The target is an orphan protein from Pseudoalteromonas tunicata.

Target sequence: MSQAEQKLSEITQDKSCDASYQCRVLAIGEKACGGASEYLIFSSKNTSTEHAEHLASEITSFEQIYNKQNQALATCQHLLPPQTLCINSSCQEYKLIKP

Starting antibody Fv, numbered sequentially along each chain: VH: EVQLQQSGAELVKPGASVKLSCTASGFIFNVDYSHWVKQRPEQGLEWIGRIYLDTGTTKYDPKFQGKATITADTSSNTAYLQLSSLTSEDTAVYYCARSYFLEYWGQGTTLTVSS VL: DIVLTQSQKFMSTSVGDRVSVTCKASQNINNNLAWYQQKPGQSPKALIYSAKSRDSGVPDRFTGSGSGTDFTLTISNVQSEDLAEYFCQQYNSYPRTFGGGTKLEIK

Structure prediction before any mutation:
Amino acid sequence: MSQAEQKLSEITQDKSCDASYQCRVLAIGEKACGGASEYLIFSSKNTSTEHAEHLASEITSFEQIYNKQNQALATCQHLLPPQTLCINSSCQEYKLIKP
Amino acid sequence: EVQLQQSGAELVKPGASVKLSCTASGFIFNVDYSHWVKQRPEQGLEWIGRIYLDTGTTKYDPKFQGKATITADTSSNTAYLQLSSLTSEDTAVYYCARSYFLEYWGQGTTLTVSS
Amino acid sequence: DIVLTQSQKFMSTSVGDRVSVTCKASQNINNNLAWYQQKPGQSPKALIYSAKSRDSGVPDRFTGSGSGTDFTLTISNVQSEDLAEYFCQQYNSYPRTFGGGTKLEIK
């Protein structure tokens, strides 16, 4: 598990981008209540999407097994996937600011 | 820890078919890639193809389309490479490998095609 | 197919030296390149992925650099056990392809 997390962190470090279509959102892991444990923004300019998706799937599979073995029951808020854009040549989270 | 154990050496006649196997042990998820690679002294390493164990989908180098068939049995953690219509050009060491970028390798299986 | 060229087929060095193995891709592969070590009579062993990230358990004297089309594996403080053939491999596009290899000999 920690090896997949480390590899995913390393291959997604470089967030540089030329355009917003290169900025992608990756769901990672599974909370005991269901839904992703976190979301990761990455740039497909610098990272193989197949590789990143594979590593995320490994983490998710591990957390699913962990949750079943521990029979964890929890109430929680599901995380919503962030929106992402290429801002200042870097993939960043975009939030709509409400007045 | 991942370990890949390949089937033993094969001596076969031209025109026959052979099925090589690769059994994985250790901490393993079906969410993984299984690859096959051919090695000959003068031609180096050649990627044959891979199977994504989660979905069973395959990709092949076009040079091996029709020659190679990659399958897997996830219940036994075993991947297979079938080679058909064997010729002397198929004489090589064949490796299985795991992970997206071929991180873990088996010990290799020597295939000799001789009349 | 993407061709990976390792221009030096053979290299000689001495223990303690620094040596660099080069790999040139026929087109842009970004940083989707891995390096492998194959000792005589053994299977390949992964050293570097994503051009510069060391695989688990690989000594830090192995470093990868480059992006796009020009890549380098540098071995600092060469040890006698580094006697091997070194291959680059791209995973940017299917089919995956390997460089021709560079055999490193220790004087």

All structures and binding changes here are computational predictions, not measurements.

## Candidate 1

Q: Does the heavy-chain Y100F variant hold on to the target more tightly?

A: Seemingly yes, by prediction, and it becomes the incumbent. This CDR-H3 ring still packs against target E50 and H51 but gives up its hydrogen bond to E50. Heavy-chain Y33 and R50 gain a hydrogen bond and a salt bridge to E50, respectively, so removing the hydroxyl may free that carboxylate for better partners.

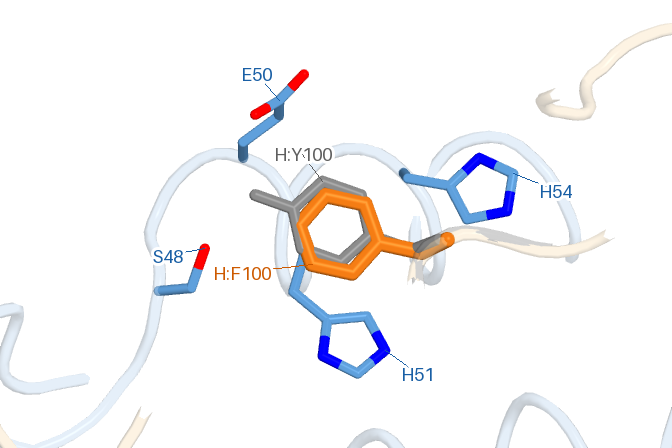
Heavy-chain Y100F near target E50 and H51, with the old side chain gray, the new one orange and target residues blue. These views use one predicted model apiece and draw its polar contacts as dashes; the text goes by what most predictions agree on, which may be fewer bonds.

## Candidate 2

Q: What happens to binding if we go with light-chain N31T?

A: Predicted binding is roughly unchanged, and the incumbent stays. In CDR-L1, asparagine only grazes target N46, while threonine hydrogen-bonds to its backbone. The new bond may merely replace one to water.

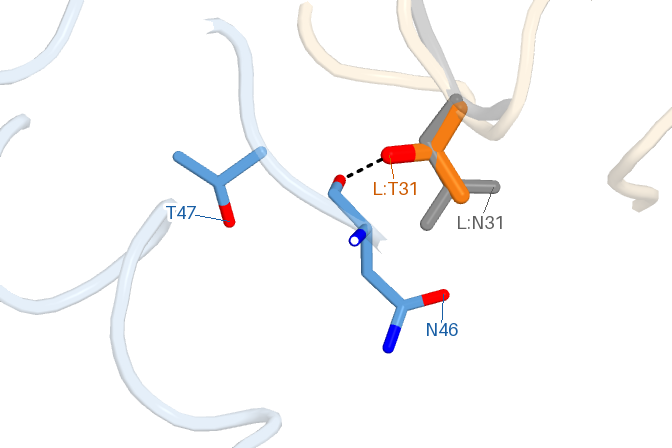
Light-chain N31T beside target N46 and T47.

## Candidate 3

Q: Does binding survive heavy-chain F29W and V31A intact?

A: No, predicted binding weakens sharply, with no reliable pose. In the incumbent's CDR-H1, F29 rests on target F62, and V31 on target S57 and E58. Tryptophan may crowd this helix or alanine leave a gap; the pair cannot tell us which.

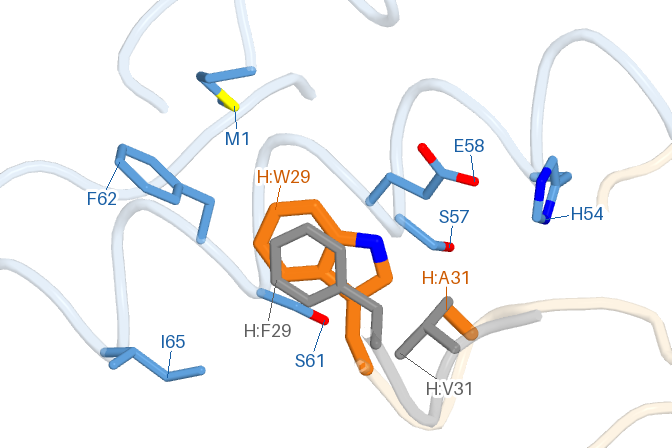
Heavy-chain F29W and V31A near target S57, E58, S61 and F62.

## Candidate 4

Q: Does the variant with heavy-chain F100Y and light-chain D55E grip more tightly?

A: Seemingly not; its modelled grip loosens greatly, leaving no dependable pose. F100Y restores the starting sequence, which does dock, so suspicion also falls on D55E in CDR-L2. D55 only brushes target K7 in the incumbent, and that contact does not explain so large a loss.

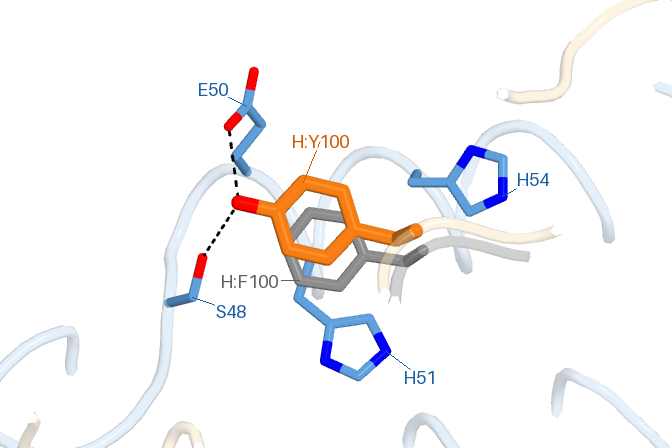
Heavy-chain F100Y facing target S48, E50, H51 and H54.

## Candidate 5

Q: What happens if we go with heavy-chain Y33N and light-chain S53Y?

A: Predicted binding gets much weaker, and no pose is trustworthy. Y33, in CDR-H1, hydrogen-bonds to target E50 and packs against E50 and H54; S53, in CDR-L2, hydrogen-bonds to target E10. Both sites change together, so neither can yet take the blame.

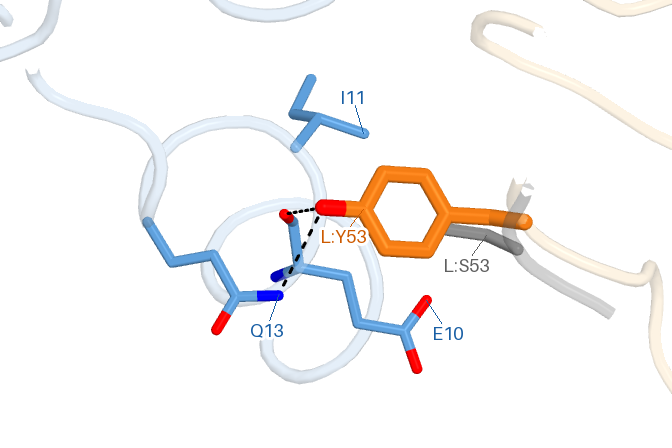
Light-chain S53Y near target E10, I11 and Q13.

## Candidate 6

Q: Does binding survive light-chain S53R intact?

A: Yes, it is predicted to stay about level, so the incumbent remains. Arginine trades serine's hydrogen bond to target E10 for packing there and bonds to the E10 backbone and Q13. Heavy-chain Y52 gains a bond to target H54, but heavy-chain F29 leaves target F62. The gains and losses appear to cancel.

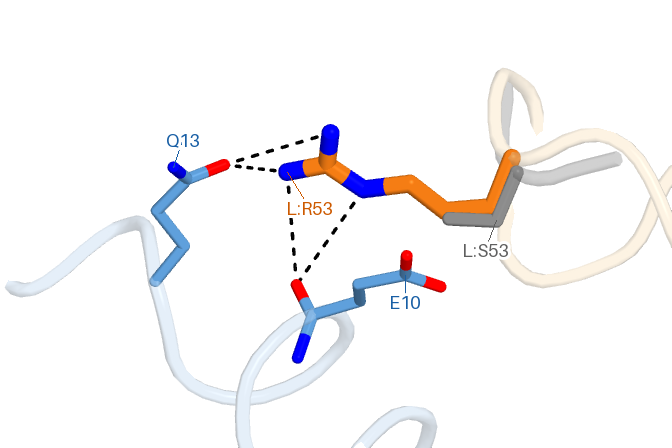
Light-chain S53R with target E10 and Q13.

## Candidate 7

Q: Does the light-chain Y94T variant hold the target more tightly?

A: Seemingly not; its computed grip loosens. The CDR-L3 tyrosine both hydrogen-bonds to and packs against target E50, whereas threonine makes no lasting contact, probably for lack of reach. Heavy-chain R50 also loses its salt bridge to E50, and heavy-chain Y33 its packing there, suggesting that these partners support one another.

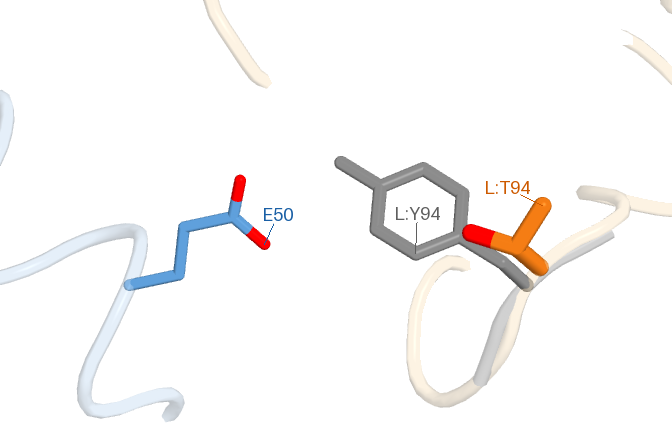
Light-chain Y94T and target E50.

## Candidate 8

Q: What happens if we go with heavy-chain Y33N alone?

A: Modelled binding gets far weaker, with no convincing pose. Asparagine can hydrogen-bond but probably cannot span target E50 and H54 as tyrosine does. This substitution is enough to account for candidate 5, leaving the effect of light-chain S53Y unknown.

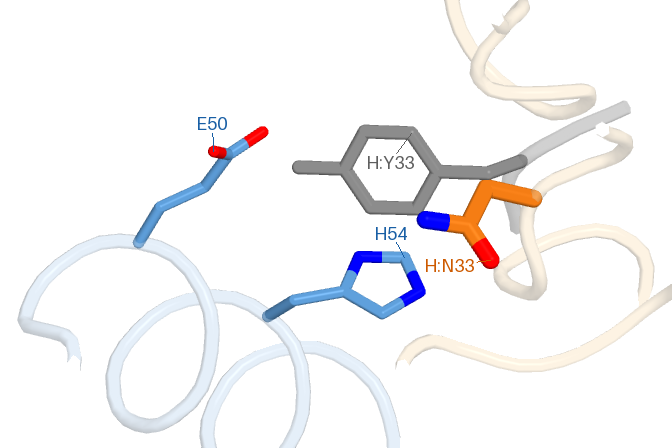
Heavy-chain Y33N beside target E50 and H54.

## Candidate 9

Q: Does binding survive heavy-chain Y33R intact?

A: No, the prediction is much weaker, again without a reliable pose. Arginine offers length and a charge complementary to target E50, yet fares as poorly as asparagine. Both results suggest a need for tyrosine's flat ring against target H54, with its hydroxyl placed at E50.

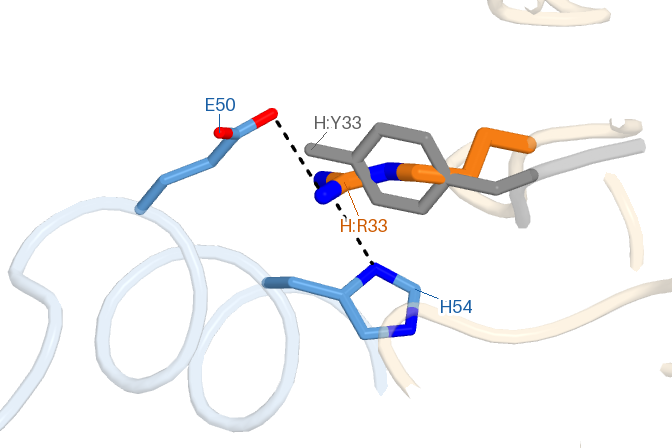
Heavy-chain Y33R beside target E50 and H54.

## Candidate 10

Q: Does the variant with heavy-chain Y52F and F100Y bind more tightly?

A: Seemingly not; its predicted grip is far looser and its pose uncertain. In the incumbent, Y52 in CDR-H2 lightly touches target H54 and S57. Since F100Y only restores the starting residue, losing the Y52 hydroxyl probably contributes, perhaps because it can bond to H54.

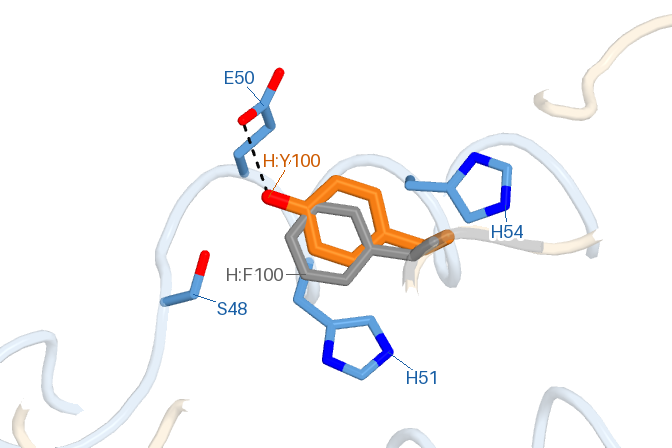
Heavy-chain F100Y near target E50, H51 and H54.

## Candidate 11

Q: What happens if we go with heavy-chain F100L?

A: Computed binding gets much weaker, and no clear pose emerges. Phenylalanine and tyrosine both pack against target E50 and H51. Leucine is hydrophobic too, so the missing ingredient is probably a broad aromatic face.

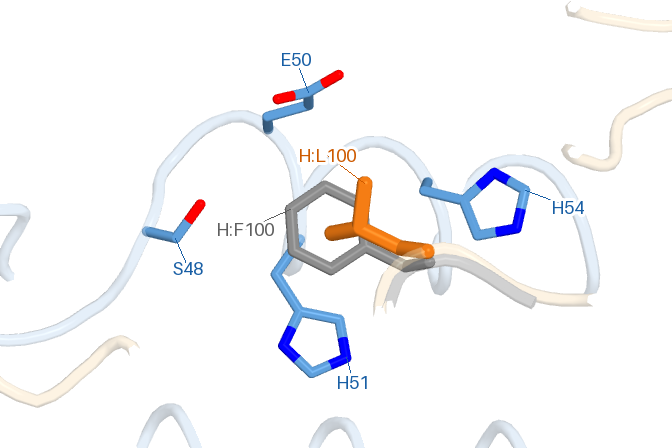
Heavy-chain F100L facing target E50 and H51.

## Candidate 12

Q: Does binding survive light-chain Y49E intact?

A: No, it is predicted to weaken severely, with no dependable pose. This framework tyrosine lies against target K7 and I11. Glutamate could in principle pair with K7, but it removes the ring and brings negative charge near target E10, both plausible costs.

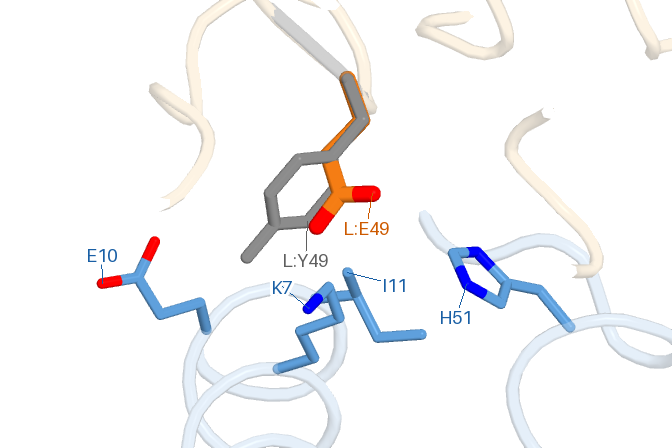
Light-chain Y49E, laid onto the incumbent's pose, near target K7, E10, I11 and H51.

## Candidate 13

Q: Does the variant with heavy-chain V31A and light-chain D55Y hold on more tightly?

A: Seemingly not; the modelled grip loosens drastically and the pose is unresolved. Alanine trims the side chain resting on target S57 and E58, while tyrosine replaces an acid near target K7. Each position has now featured in two heavy losses, but neither has changed alone.

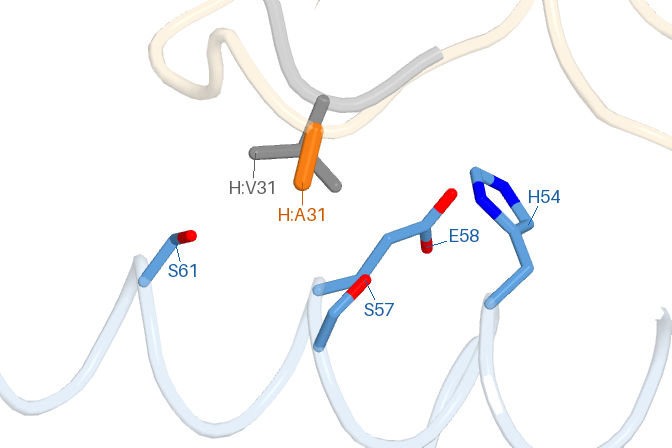
Heavy-chain V31A near target H54, S57, E58 and S61.

## Candidate 14

Q: What happens if we go with light-chain S56T and Y94N?

A: Predicted binding gets far weaker, without a credible pose. S56, in CDR-L2, only skims target Q3, whereas Y94 bonds to and packs against target E50. Candidate 7 makes the lost tyrosine the likelier cause, though S56T may contribute.

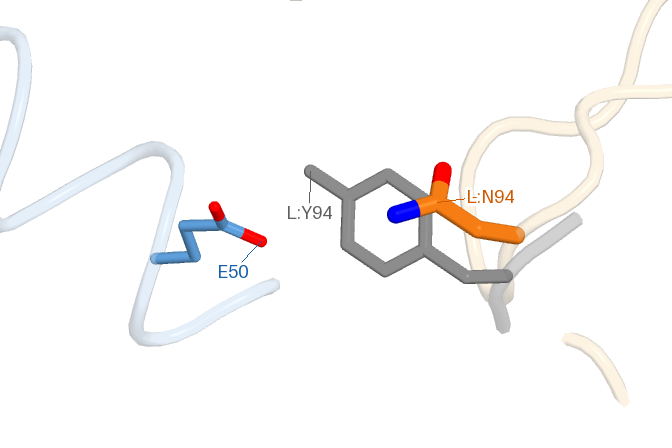
Light-chain Y94N and target E50.

## Candidate 15

Q: Does binding survive light-chain N31Y and S53L intact?

A: Yes, and it is predicted to improve, making this the incumbent. Y31 packs against target N46, which asparagine only grazed. L53 exchanges the hydrogen bond to target E10 for packing on E10 and I11. Heavy-chain Y52 also bonds to target H54, and light-chain Y49 meets target H51. Added surface contact plausibly helps, but the two substitutions cannot be credited separately.

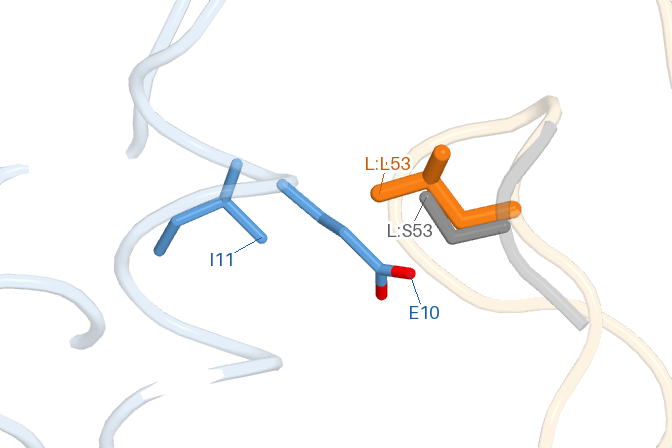
Light-chain S53L beside target E10 and I11.

## Candidate 16

Q: Does the light-chain N30G variant grip the target more tightly?

A: Seemingly yes, in the model, and it becomes the incumbent. This CDR-L1 position makes little contact either way, brushing target K45 before and N46 after. Its neighbour Y31, however, gains packing and a hydrogen bond with target D14, plus a backbone-to-backbone bond with N46, while light-chain Y49 leaves target H51. Glycine's flexibility may let the loop settle closer.

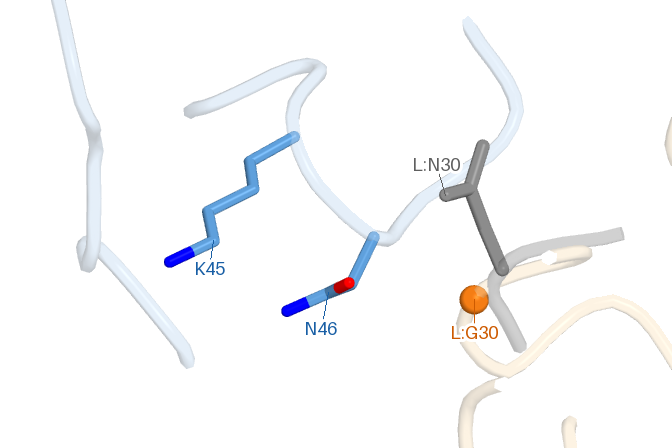
Light-chain N30G near target K45 and N46.

## Candidate 17

Q: What happens if we go with heavy-chain E103D and light-chain Y94T?

A: Computed binding gets much weaker, so the incumbent stands. The shorter CDR-H3 acid keeps its salt bridge to target K7, but T94 again loses hold of target E50. Heavy-chain F29 also leaves target E58 and S61, and new packing on target H51 and S48 does not compensate. Y94T probably explains part of the drop; the share due to E103D is unknown.

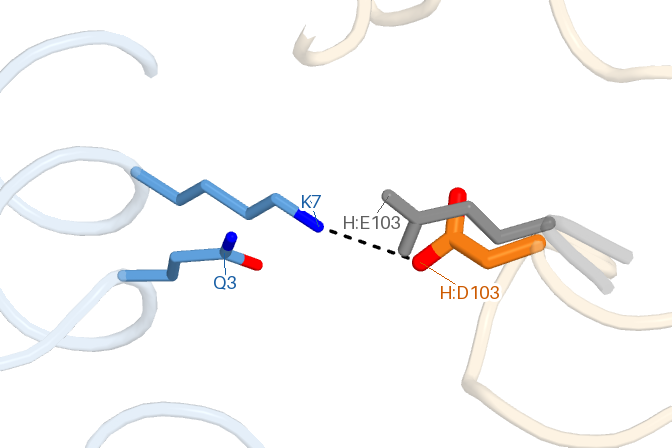
Heavy-chain E103D near target Q3 and K7.

## What the target wants

The best design is candidate 16, carrying heavy-chain Y100F and light-chain N30G, N31Y and S53L. It has a confidently modelled interface and is predicted to bind far better than the start.

Final sequence: VH: EVQLQQSGAELVKPGASVKLSCTASGFIFNVDYSHWVKQRPEQGLEWIGRIYLDTGTTKYDPKFQGKATITADTSSNTAYLQLSSLTSEDTAVYYCARSFFLEYWGQGTTLTVSS VL: DIVLTQSQKFMSTSVGDRVSVTCKASQNIGYNLAWYQQKPGQSPKALIYSAKLRDSGVPDRFTGSGSGTDFTLTISNVQSEDLAEYFCQQYNSYPRTFGGGTKLEIK

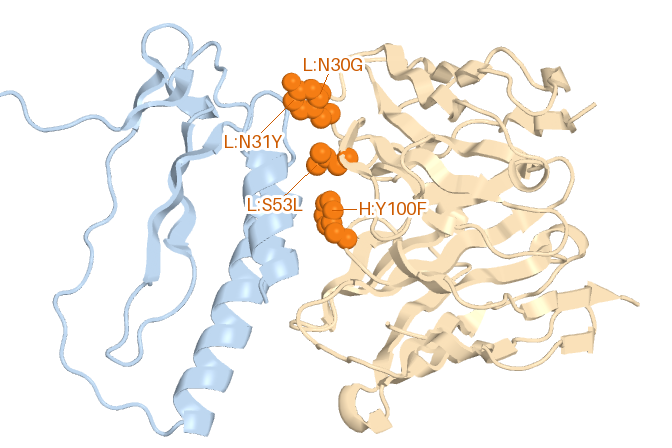
The final complex, with the target pale blue, the binder pale orange and side chains that differ from the start as orange spheres.

The predictions favor surrounding target E50 with tyrosines at heavy-chain 33 and light-chain 94, a positive charge at heavy-chain 50, and phenylalanine at heavy-chain 100, which also covers target H51. Further along that helix, the best model uses heavy-chain Y52 to hydrogen-bond to target H54, and hydrophobic heavy-chain V31 and F29 to cover target S57, E58, S61 and F62.

At target K7 and E10, the favored arrangement has an acid at heavy-chain 103, tyrosine at light-chain 49 and leucine at light-chain 53. Glycine at light-chain 30 with tyrosine at 31 suits the target loops at D14 and N46.

The predictions argue against non-aromatic replacements at heavy-chain 33 and 100 or light-chain 49 and 94, and, less certainly, against changing heavy-chain V31 or light-chain D55. An extra hydrogen bond or a complementary charge does not by itself promise a gain.